Side-chain swaps in a nanobody against a psyllid lamin-associated protein

The target was soluble lamin-associated protein of 75 kDa-like isoform X1, from Psyllidae.

Target sequence: MKDGWKEVTDKDDTRVYESLLAQYSPSTELNECSFDMADPGDAVCLLWVQGEPAGFCTLKPKGCWIEELSEQYTMLTLDTIFVLPQYRQKGHVLSLLEELMRRQPGEDLGFSSPISSSMYAVLSRFLWSHPEYRTKLWEIQHGGGEGDRELIWYNMRRRNLIHTAGA

Starting nanobody, numbered sequentially rather than by an antibody scheme: QVQLQESGGGLVQPGGSLRLSCAASGSISSFFWVGWYRQPPGKQREWVATITRGGIPMYADSVKGRFAISRDNAKNTVYLQMNDLKPEDTAVYYCNAFSLFDSSWGQGTQVTVSS

All structures and changes in binding described here were computed, and none was checked by experiment.

The first mutant, Met58Tyr in the nanobody's CDR2 loop, was a better predicted binder than the starting design. Methionine had rested against target Pro61, Gly63 and Cys64. Tyrosine kept those contacts and also reached Trp65, suggesting that a broad aromatic ring covered this patch more fully. This mutant became the baseline.

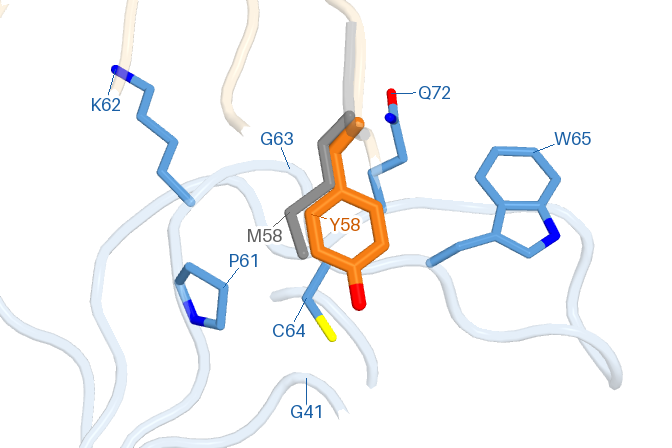
Met58Tyr, with the old side chain gray, the new one orange, and target residues including Pro61, Cys64 and Trp65 blue. In every panel, a dashed line is a polar contact in that particular model; only those that persist from model to model count as bonds in the text.

Ser99Lys with Ser103Asn, both in CDR3, was inferior by the score and was dropped. Lysine lay against target Glu7, where serine had made a hydrogen bond, while asparagine preserved the contacts with target Arg103. Elsewhere, binder Trp33 gained contact with target Leu59, and binder Ile56 lost target Pro40. These small shifts did not single out either swap.

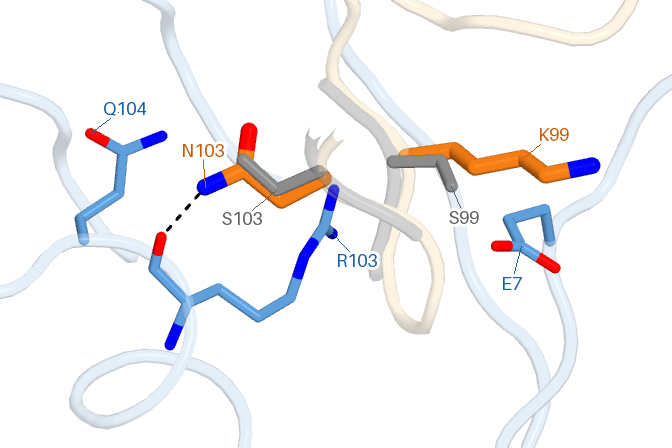
Ser99Lys and Ser103Asn beside target Glu7, Arg103 and Gln104.

Pairing Tyr58Asn with Asp102Glu in CDR3 gave a far poorer predicted binder than the baseline. Asparagine hydrogen-bonded to the backbone of target Trp65 but packed only against Gly63. Either acid at position 102 merely grazed target Arg103, so the likelier cause was the loss of the ring's broad contact.

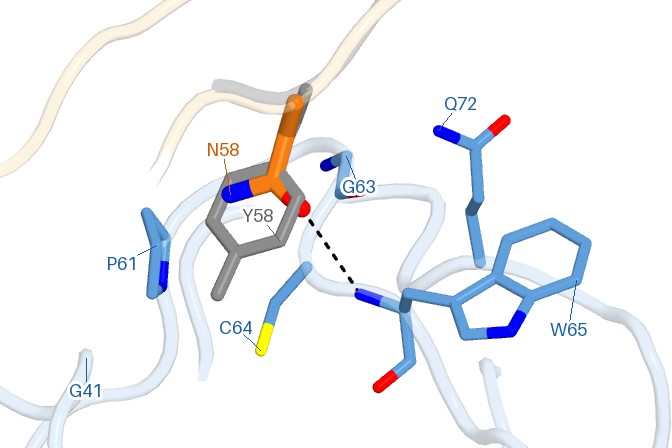
Tyr58Asn with target Pro61, Gly63, Cys64 and Trp65.

The mutant carrying Phe32Ile in CDR1 and Arg53Thr in CDR2 was far inferior by the score. Isoleucine still met target Glu7 and Ala43 but fell short of Cys45 and Leu59, which phenylalanine had reached. Threonine lost arginine's hydrogen bond to the backbone of target Val8 and found no lasting partner. Either shortening could have contributed.

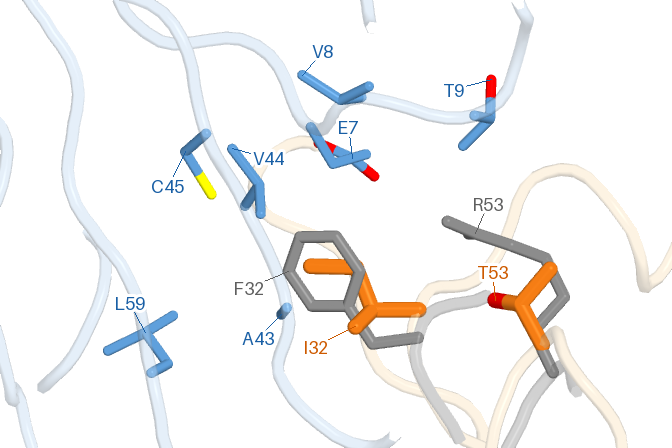
Phe32Ile and Arg53Thr near target Glu7, Val8, Ala43, Cys45 and Leu59.

Phe32Trp with Asp102Glu made a better predicted binder, and both swaps entered the baseline. Tryptophan retained the packing against target Glu7, Ala43, Cys45 and Leu59 and added a hydrogen bond to Glu7, something its ring NH allows. Neighboring binder Trp33 gained contact with target Leu59 and Lys60 and a hydrogen bond to the Gly41 backbone. Glu102 still only brushed the target, so tryptophan seemed the likelier contributor, though it was not tested alone.

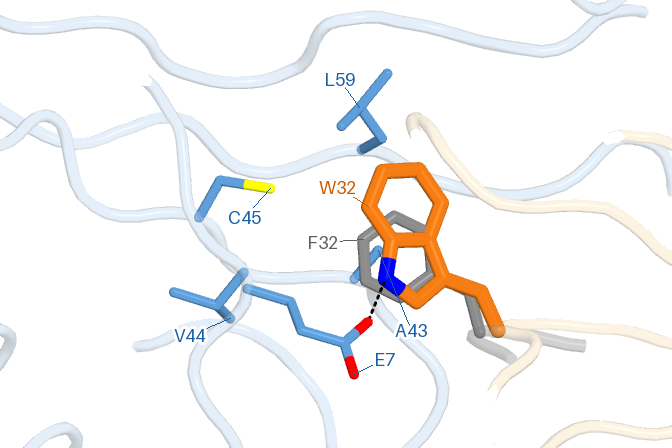
Phe32Trp among target Glu7, Ala43, Cys45 and Leu59.

Trp32His, made on its own, produced a much poorer predicted binder. Histidine kept the hydrogen bond to target Glu7 and added others to the backbone of Gly41, Asp42 and Ala43, but it no longer touched Cys45 or Leu59. Isoleucine had missed the same pair, which suggested that reaching this nonpolar surface mattered more than adding polar contacts. Interface hydrogen bonds often yield little because they replace bonds to water.

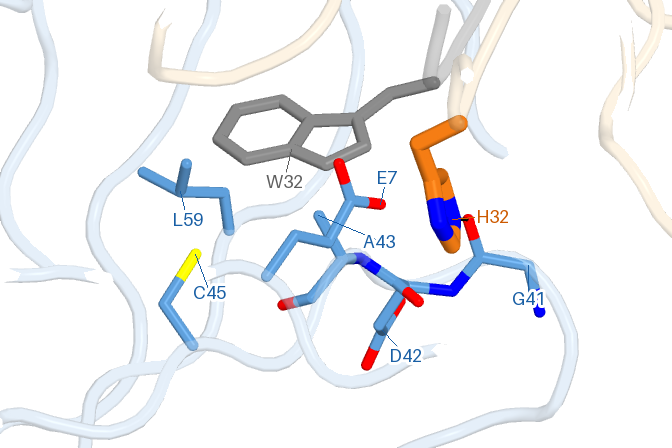
Trp32His with target Glu7, Gly41, Asp42, Ala43, Cys45 and Leu59.

Tyr59Ser in CDR2, combined with Glu102Arg, was inferior to the baseline by the score. Position 59 kept its hydrogen bond to target Gln72, made through the binder's backbone, and position 102 remained at the fringe. Binder Ser99 and Leu100 gained hydrogen bonds to target Glu7, while binder Tyr58 lost target Trp65. That loss, or a positive charge near target Arg103, may have hurt, but the contacts gave no clear answer.

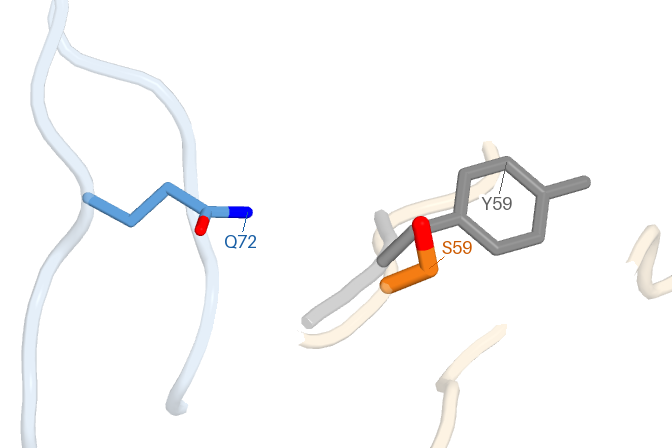
Tyr59Ser next to target Gln72.

With Leu100Glu and Phe101Glu in CDR3, the nanobody was a far poorer predicted binder. Its leucine had nestled against Leu96, Glu99 and Leu100 of a target helix, and its phenylalanine against target Trp5 and Lys6. The glutamates lost all this packing, and only position 100 kept its backbone hydrogen bond to target Arg103. Burying a charge among the helix's leucines was probably too costly.

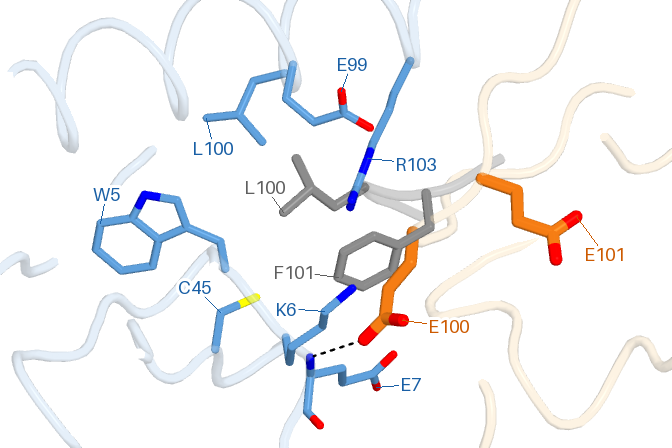
Leu100Glu and Phe101Glu near target Trp5, Lys6, Glu99, Leu100 and Arg103.

Arg53Lys plus Tyr59His came out about level by the score, and the baseline stood. Lysine gave up arginine's salt bridge to target Glu7 and only skimmed Val8, and binder Trp32 lost its hydrogen bond to Glu7. Histidine maintained the backbone link to target Gln72, as serine had.

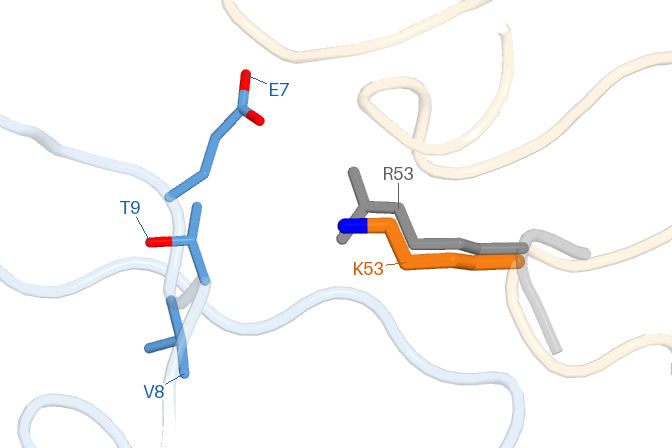
Arg53Lys with target Glu7, Val8 and Thr9.

Arg53Lys alone was likewise a comparable predicted binder and was not adopted. Lysine had no stable contact with the target, and the same salt bridge and Trp32 hydrogen bond disappeared. Neither link to target Glu7 therefore seemed essential, and the preceding Tyr59His swap appeared roughly neutral.

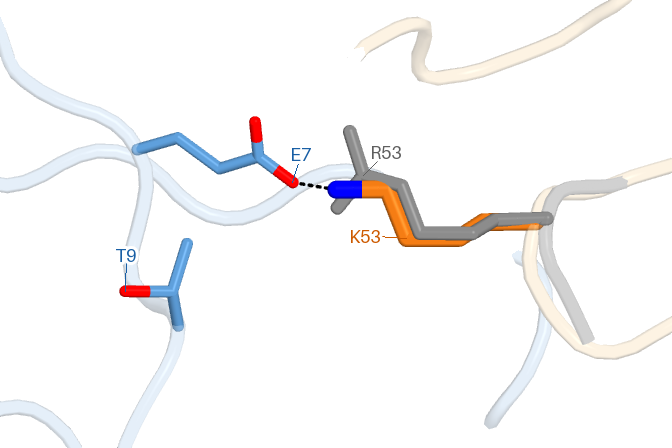
Arg53Lys beside target Glu7 and Thr9.

Phe98Val with Phe101Trp, both in CDR3, proved far inferior by the score. The nanobody settled into a different orientation. Valine touched target Gly41 instead of Leu76, Arg103 and Gln104, while position 101 left target Trp5 and Lys6 for Arg103, Gln104 and a backbone hydrogen bond with Lys62. Removing one ring or enlarging the other could have upset the original fit.

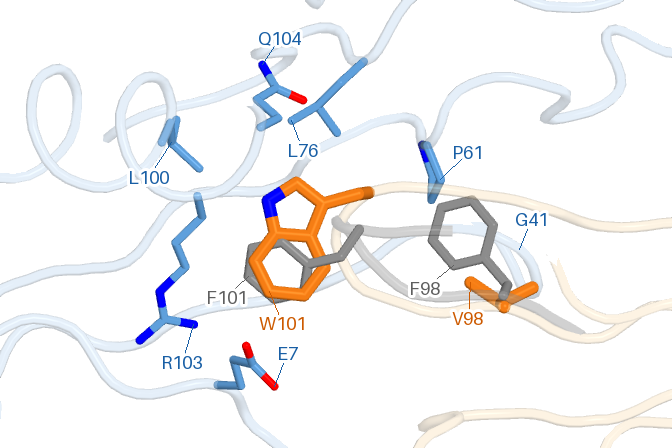
Phe98Val and Phe101Trp, with the previous binder overlaid on the new pose, near target Gly41, Leu76, Arg103 and Gln104.

Thr52Gly in CDR2 and Ser103Trp together yielded a much poorer predicted binder. Glycine lost threonine's contact with target Gly41. Tryptophan spread across target Arg103, Gln104 and Glu107 but gave up serine's hydrogen bond to the Arg103 backbone. Binder Trp32 also slipped off target Cys45 and Leu59, so some of the damage may have arisen away from the swaps.

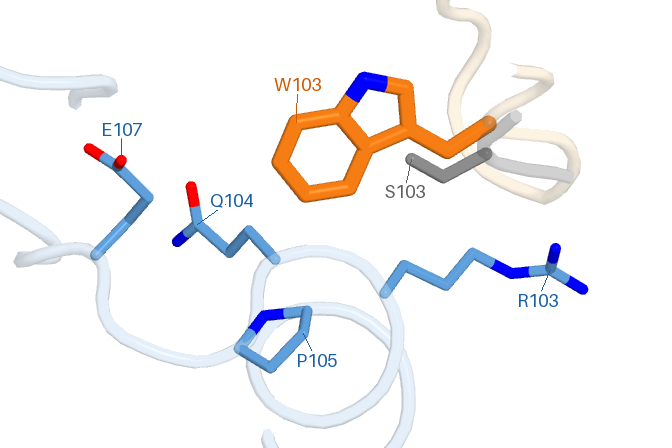
Ser103Trp against target Arg103, Gln104 and Glu107.

The mutant with Ser99Lys and Phe101Ser was superior by the score and became the baseline. Lysine lay along target Glu7, whereas Ser99 in the previous baseline had scarcely reached target Arg103. Ser101 gave up the ring's contacts with target Trp5 and Lys6, kept its backbone bond to Arg103, and bonded to Glu7 through both backbone and side chain. Binder Leu100 now reached target Trp5. Binder Arg53 traded its Glu7 salt bridge for hydrogen bonds to the backbone of target Val8 and Thr9, and binder Trp32 lost its bond to Glu7. The smaller residue may have let CDR3 sit closer. Since Ser99Lys had also appeared in a poorer mutant, the gain could be assigned only to the pair.

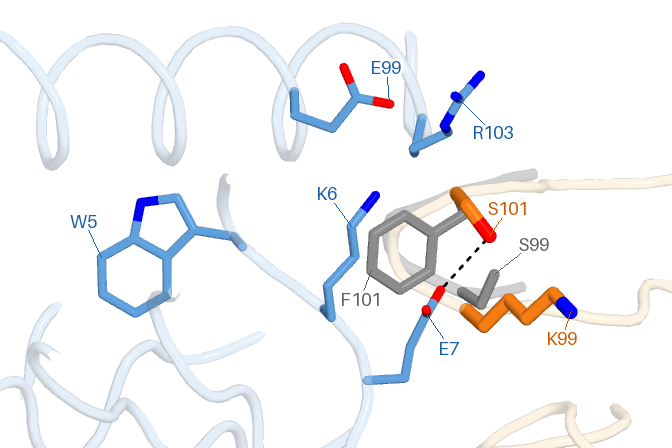
Ser99Lys and Phe101Ser with target Trp5, Lys6, Glu7 and Arg103.

Combining Tyr58Val with Leu100Met made a far poorer predicted binder. Valine held only target Gly63 out of tyrosine's patch, much as asparagine had. Methionine kept most of leucine's neighbors but lost target Glu7 and Glu99, and binder Trp33 lost target Gly41, Leu59 and Lys60. The missing ring was a plausible cause, although methionine could not be cleared.

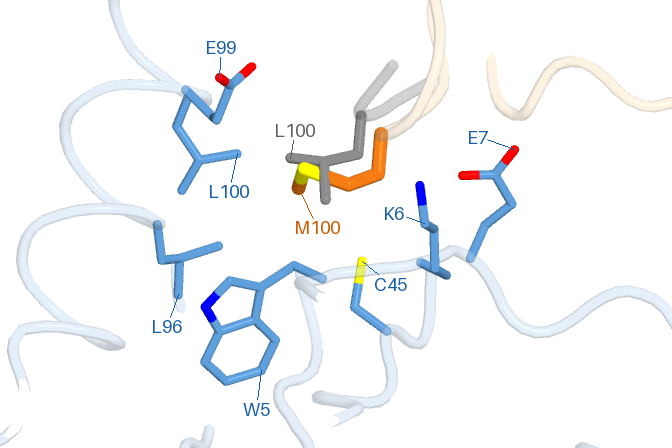
Leu100Met among target Trp5, Glu7, Cys45, Leu96 and Leu100.

Tyr58Pro with Leu100Arg was far inferior by the score. No reliable bound arrangement emerged, so new contacts could not be read. On chemical grounds, proline may have distorted the backbone while removing the aromatic surface, and arginine would have brought a charge to a largely nonpolar site.

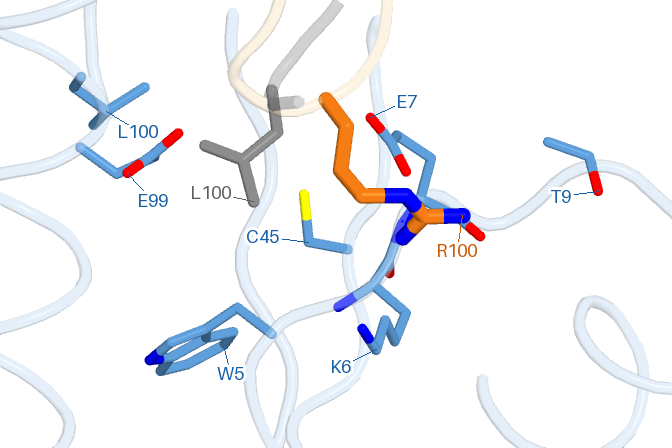
Leu100Arg, with the mutant overlaid on the baseline's pose, near target Trp5, Glu7, Cys45 and Leu100.

The best design overall carried Phe32Trp, Met58Tyr, Ser99Lys, Phe101Ser and Asp102Glu. It was a far better predicted binder than the start, with a confidently modelled interface.

Final nanobody: QVQLQESGGGLVQPGGSLRLSCAASGSISSFWWVGWYRQPPGKQREWVATITRGGIPYYADSVKGRFAISRDNAKNTVYLQMNDLKPEDTAVYYCNAFKLSESSWGQGTQVTVSS

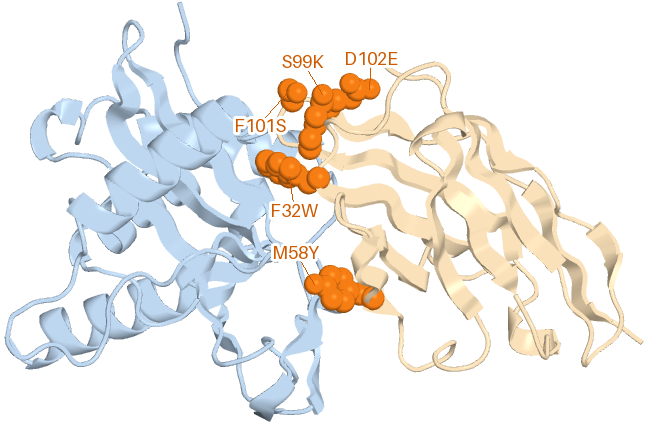
The final complex, with the target pale blue, the binder pale orange and the side chains that differ from the start as orange spheres.

The predictions favored a binder built around nonpolar anchors: a large aromatic at position 32 reaching target Cys45 and Leu59, tyrosine at 58 spanning the patch from target Pro61 to Trp65, and leucine at 100 against the target helix. Binder Trp33, Thr52 and Phe98 supplied further packing. Small polar residues suited positions 101 and 103, where they hydrogen-bonded to target Glu7 and Arg103, and Lys99 was favored in company with Ser101. Position 53 tolerated lysine, and position 102 made little contact.

The predictions disfavored smaller side chains at 32 and 58, even those offering new hydrogen bonds. On the less certain evidence of paired swaps, they also argued against charge at 100, shrinking 52 or 98, and tryptophan at 101 or 103.